Designing a minibinder against a Chloropicon histidine kinase

The target is a signal transduction histidine kinase from Chloropicon.

Target sequence: MDDEEFVKQLLEEFDKEFWEAMEKIRVGLKTGELEETKIAAHSIKGSAAVFGATDLSEAAKVLEHALKNGETECQDDLTKMADKIESCFKSVDRESLASVMM

Starting binder sequence: MSRRERILRLMREYLDRGEVRPFNRGFREGRVTGLIMYDREVGFLTLARWERGRLSVEKIDTEDMSDEEILRLVEEFLEEAERIAEELDRQ

Co-folded model of the target and the binder:
Amino acid sequence: MDDEEFVKQLLEEFDKEFWEAMEKIRVGLKTGELEETKIAAHSIKGSAAVFGATDLSEAAKVLEHALKNGETECQDDLTKMADKIESCFKSVDRESLASVMM
Amino acid sequence: MSRRERILRLMREYLDRGEVRPFNRGFREGRVTGLIMYDREVGFLTLARWERGRLSVEKIDTEDMSDEEILRLVEEFLEEAERIAEELDRQ
């Protein structure tokens, strides 16, 4: 049993789940399906917080908060929030995350 | 006190304190490695285990769950990890 392989597989699952949630966010913003978009942002916030990806978690919280409060009148603002989430994810230091796990 | 009983006690104490920081607990049960992650603020419970080169991950939305329901899920997960570890030891 290799704890390094366990951590690696968990991070790969996190990556997969992130892109699935990100797709739901992008689609939901285009279709107006805001409840599903909010749920996806909420999921990213939680996963990122657990893995210590603080900037990513905060970016997801900003979108979730806007959706909870009905601050949805400017589509360009919502799209910028989604872009920030993706940008933060791409900036996550995977070696630091692996060392925080377990 | 067994590992399962100790982890459940620690998680109950975490839940009773109302702490907002995540509860993260790794464990090893024979050839099974497991991880329990719960973020109360987000409302998601993640139950991950690794055995025989396979990853099993269950992510559970706990928004509509009581603390006792959450603890029962963790107990069932720990019991399953023990069962699998015993099976692996017999092989």

Every structure here is a computed model, and every outcome is predicted rather than measured.

1. What happens when the starting binder takes the edits R28Q and L55F? The candidate is a predicted loss. Originally, R28 forms a salt bridge with target D3, and L55 rests against target F6, Q9 and L10. The edited binder cannot be placed reliably, so either the missing charge or the bulkier ring could be responsible.

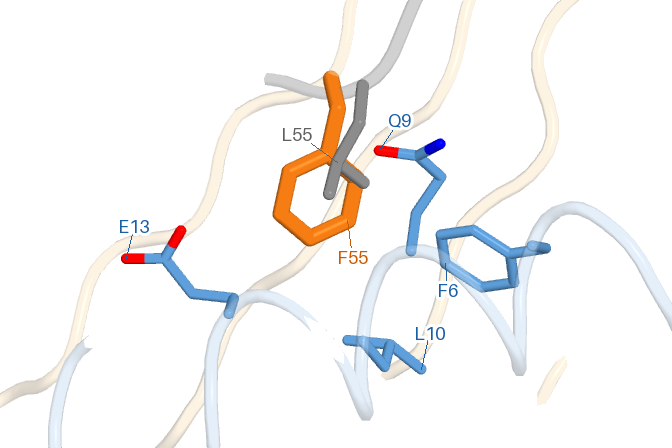
The L55F edit, with the old side chain in gray, the new one in orange, and target F6, Q9, L10 and E13 in blue. In every panel, a dashed line is a polar contact in that particular model; the text counts only contacts that most of the models share.

2. Does K59L, on the binder's fourth strand, make a difference? The score is essentially unchanged, and the starting design remains the incumbent. Lysine makes a salt bridge to target E17 and hydrogen bonds to S43 and S47, whereas leucine simply touches S47. Those polar bonds apparently add little net benefit, perhaps because water competes for them.

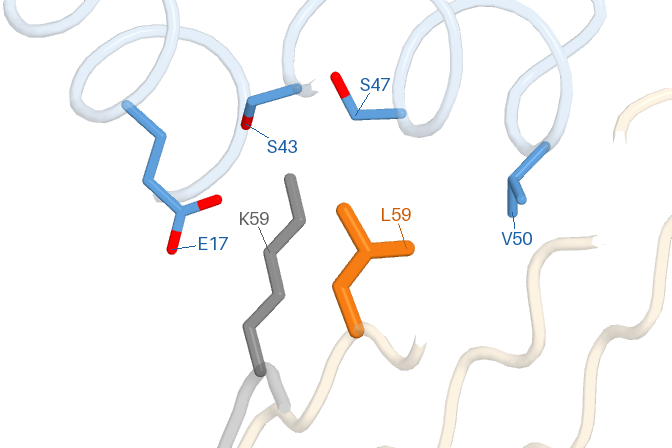
K59L beside target E17, S43, S47 and V50.

3. How does the binder fare with V42L and R49V? It comes out behind in the prediction. Loop residue V42 nestles against target H42, K45 and G46, with a backbone hydrogen bond to H42, while R49 only grazes target F6. The candidate has no dependable modelled position, so contacts cannot show which edit hurts.

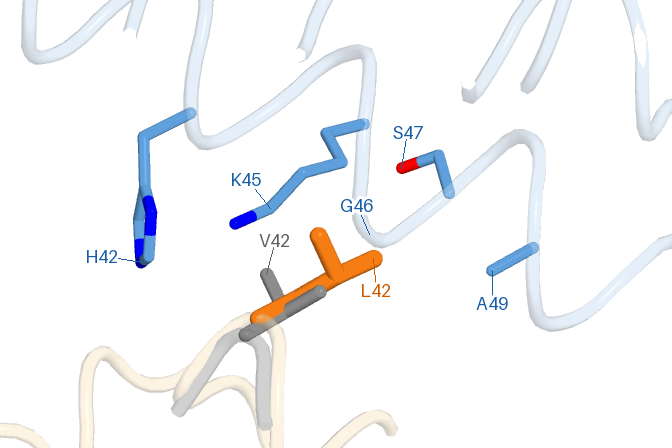
V42L laid onto the earlier design's pose, near target H42, K45 and G46.

4. What about exchanging aromatics on the third strand, with F44W and W50Y? This is a large predicted gain and becomes the incumbent. Where F44 touches target H42, the broader W44 covers S43, G46 and V50. Y50 keeps target E5 and F6 but gives up M1 and Q9. Elsewhere, binder L35 reaches target M101, and binder G53 gains a backbone hydrogen bond to target Q9. This candidate alone cannot divide the credit.

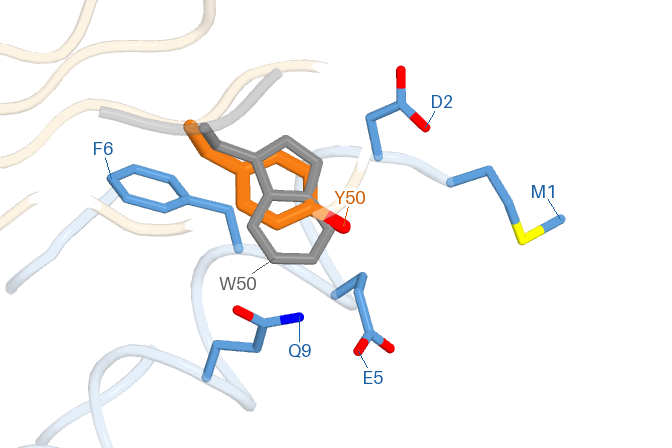
W50Y beside target M1, E5, F6 and Q9.

5. What if Y50W restores the original tryptophan while W44 stays? The candidate scores below the incumbent, so tyrosine is kept. Tryptophan adds target Q9 to the contacts with E5 and F6, but binder G53 loses its backbone bond to Q9. The smaller ring may let the neighboring backbone settle more comfortably.

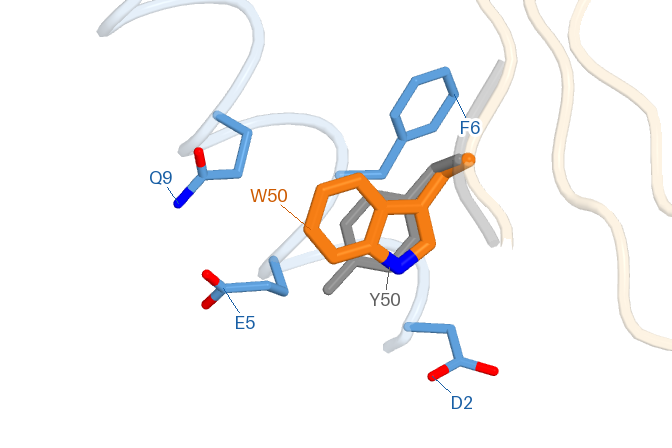
Y50W beside target E5, F6 and Q9.

6. Where do P22Y and L55G leave the design? It falls far behind in the prediction. In the incumbent, loop residue P22 brushes target A49 and V50, and L55 lies against target F6, Q9 and L10. No trustworthy arrangement emerges for the candidate. Glycine removes a hydrophobic side chain, and both edits could loosen the backbone, so either may contribute.

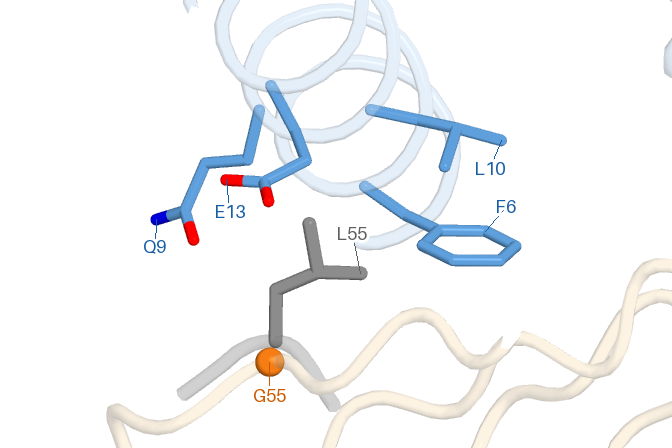
L55G laid onto the earlier design's pose, near target F6, Q9 and L10.

7. How does T33N, on the second strand, compare? It is superior by the score and is carried forward. Asparagine preserves threonine's contact with target F6 and adds a hydrogen bond to D3, plausibly suiting a spot where an aromatic ring adjoins an acid. Binder W44, A48 and L55 also pick up target S47, L10 and E13, respectively, although the G53 backbone bond disappears.

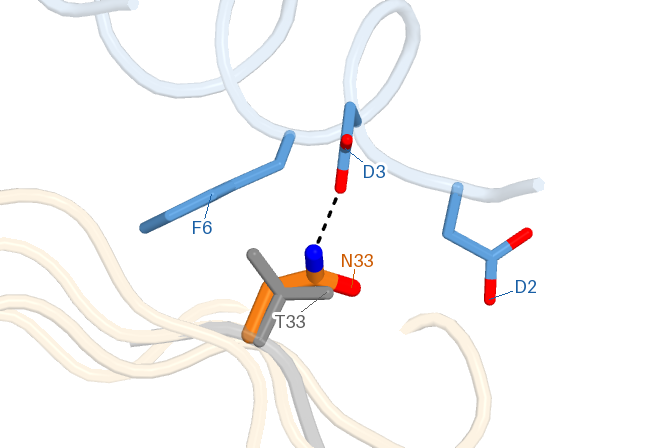
T33N beside target D2, D3 and F6.

8. What comes of pairing L35V with T46R? The result is a predicted gain, and both edits join the incumbent. V35 still touches target F6 and trades M101 for L10. T46 hardly reaches target V50, but R46 lies along V50 and F51 and forms a salt bridge with E17. Arginine's long nonpolar stem and charged tip seem suited to this mixed surface, though neither edit is tested alone. Binder N24 also gains a hydrogen bond to the backbone of target V100.

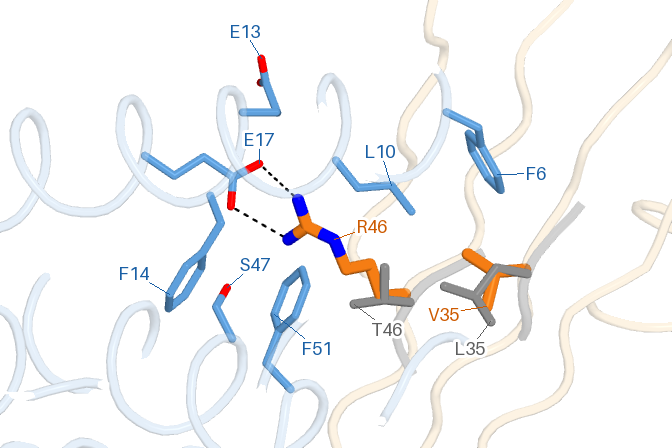
T46R and L35V among target F6, L10, E17 and F51.

9. Do N33K and M37F change the picture? The candidate scores far below the incumbent. K33 stays on target F6 and replaces the hydrogen bond to D3 with a salt bridge. M37 touches target V50 and F51, whereas F37 leaves F51 and meets L10, V50 and M101. Binder V35 loses target L10. The larger side chains may shift the fit, and a new salt bridge evidently guarantees nothing.

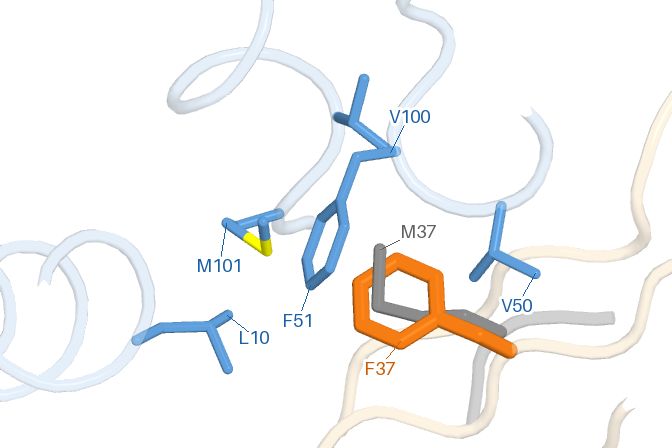
M37F beside target L10, V50, F51 and M101.

10. What is the effect of V35Q with R49I? The prediction is about level, and the incumbent stays. Glutamine touches target F6 and L10 just as valine does, suggesting some tolerance for polarity there. R49 only skims target F6 and I49 makes no lasting contact, so little changes at that position.

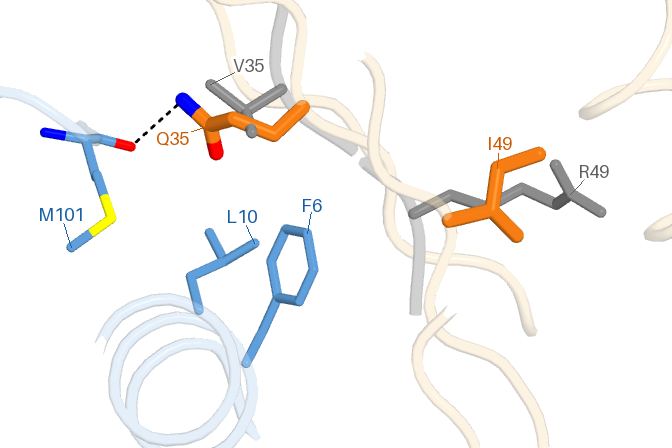
V35Q and R49I with target F6, L10 and M101.

11. How do G26L and M37Q perform together? They come out ahead in the prediction and are both adopted. On the first strand, G26 scarcely meets target M101, whereas L26 reaches D3, F6, V7, M101 and M102, apparently filling a largely hydrophobic space. Q37 retains methionine's contacts with target V50 and F51. Binder N33 moves its hydrogen bond from target D3 to the M1 backbone, binder W44 gains one to target S47, and binder N24 lets go of target V100. Leucine is a tempting explanation, but its effect is not isolated.

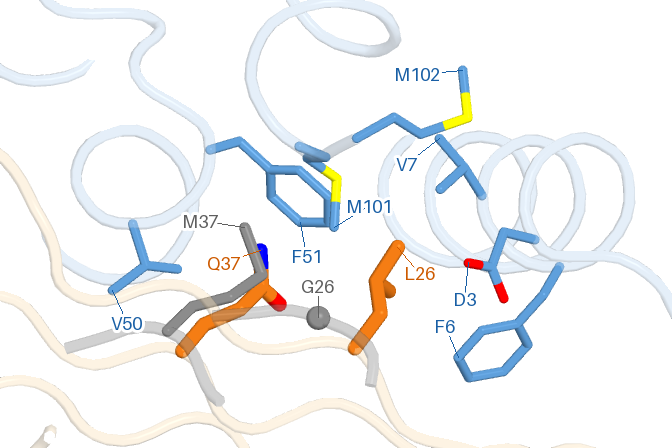
G26L and M37Q among target D3, F6, V7, V50, F51, M101 and M102.

12. What follows from N33Q and Q37R? The candidate is far inferior by the score. Q33 keeps the hydrogen bond to the target's M1 backbone but leaves F6. R37 bonds to the target's V50 backbone but leaves F51, and binder W44 loses its bond to target S47. As in candidate 9, enlarging both positions coincides with position 37 losing target F51, although the blame cannot be assigned to one edit.

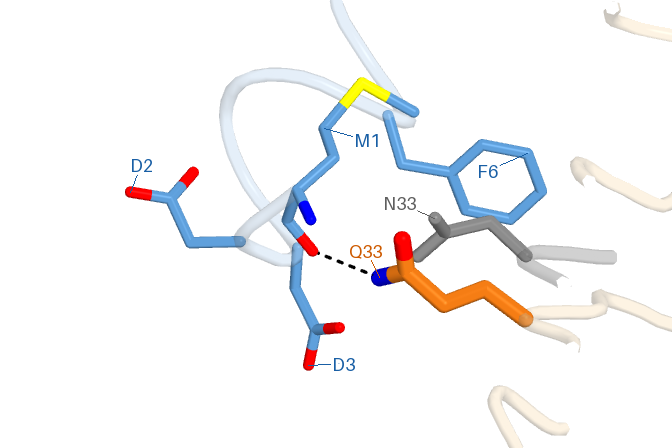
N33Q beside target M1, D3 and F6.

13. And if N33S is made on its own? It roughly ties with the incumbent, so asparagine remains. Serine keeps target F6 but gives up M1, including the backbone hydrogen bond. That bond therefore looks dispensable in this design.

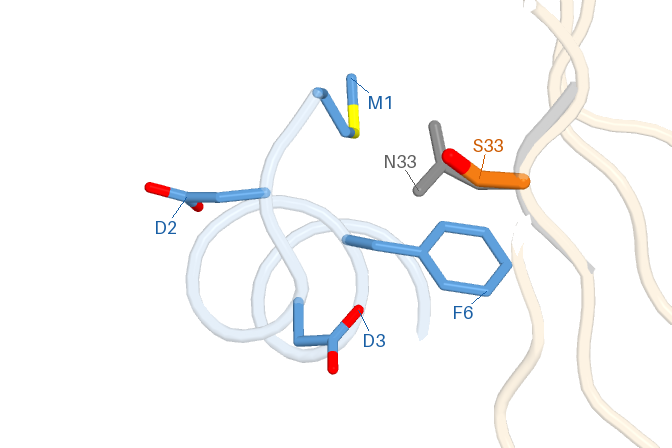
N33S beside target M1, D3 and F6.

14. Does combining G18Q with W44F move the score? It stays about even, and neither edit is kept. Binder position 18, in a loop, has no stable target contact as either residue. F44 holds target G46 and V50 while shedding H42, S43 and the hydrogen bond to S47, which suggests that a smaller ring covers the essential surface.

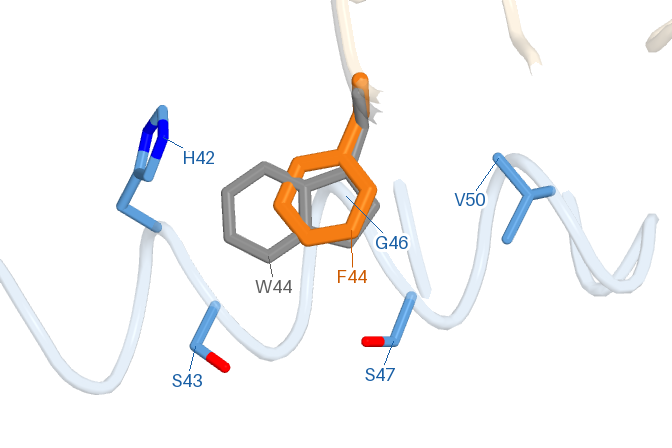
W44F beside target H42, S43, G46, S47 and V50.

15. What if W44F comes with D39S instead? The prediction again shows no clear change, and the incumbent stands. D39 rests on target A49, while S39 only brushes A49 and V50. F44 once more keeps target G46 and V50, and binder L55 gains target L10. Tryptophan's extra reach appears optional at this stage.

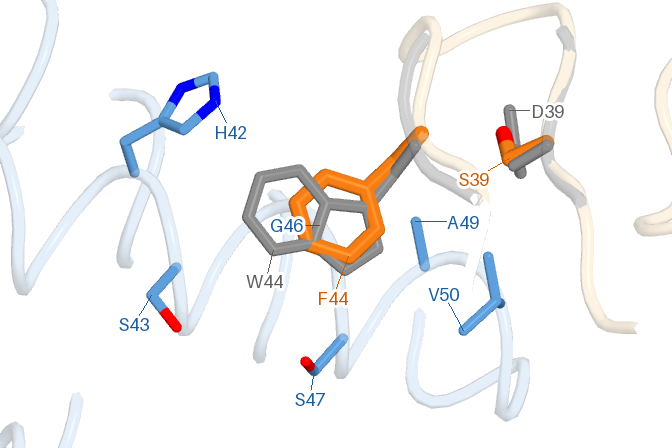
W44F and D39S near target G46, S47, A49 and V50.

16. How does L26I, which moves the side chain's branch point, turn out? It scores on a par with the incumbent and is not adopted. Isoleucine retains target F6 and M101 but misses D3, V7 and M102. The retained contacts may be the ones that matter most here.

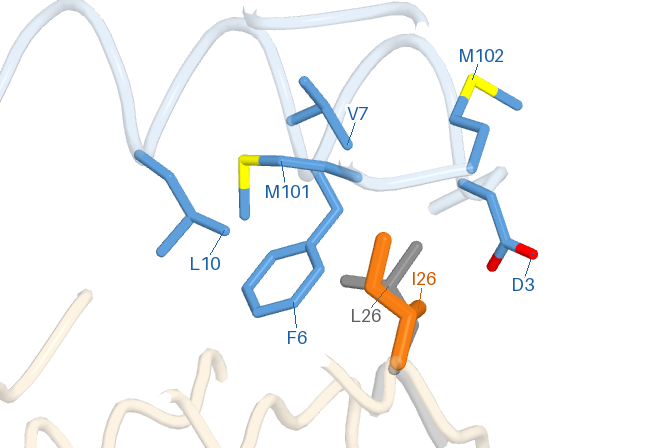
L26I beside target D3, F6, V7, M101 and M102.

The best design is candidate 11, which carries G26L, T33N, L35V, M37Q, F44W, T46R and W50Y. It scores far above the starting binder, and its interface is predicted with confidence.

Final binder sequence: MSRRERILRLMREYLDRGEVRPFNRLFREGRVNGVIQYDREVGWLRLARYERGRLSVEKIDTEDMSDEEILRLVEEFLEEAERIAEELDRQ

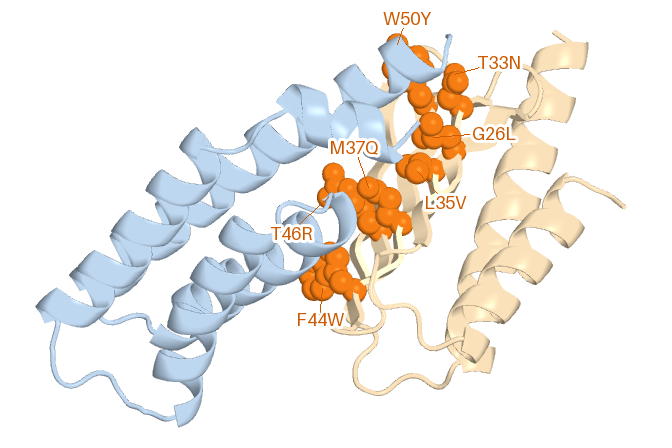
The whole final complex, with the target in pale blue, the binder in pale orange, and side chains that differ from the start as orange spheres.

The predictions favor a binder whose strands cover the target's hydrophobic patches around F6, L10 and M101 and around G46, V50 and F51. On the first patch, they favor leucine or isoleucine at binder position 26, asparagine or serine at 33, valine or glutamine at 35, and tyrosine over tryptophan at 50. On the second, they favor an aromatic ring at 44, a flexible, uncharged residue such as glutamine at 37, and arginine at 46, which also pairs with target E17. Only the benefits of N33 and Y50 are isolated by single edits.

The predictions disfavor enlarging binder positions 33 and 37 together, even when new polar bonds form. They also suggest keeping binder P22, R28, V42 and L55, although each is replaced only alongside another edit. Overall, they tolerate the loss of several hydrogen bonds when the hydrophobic patches stay covered.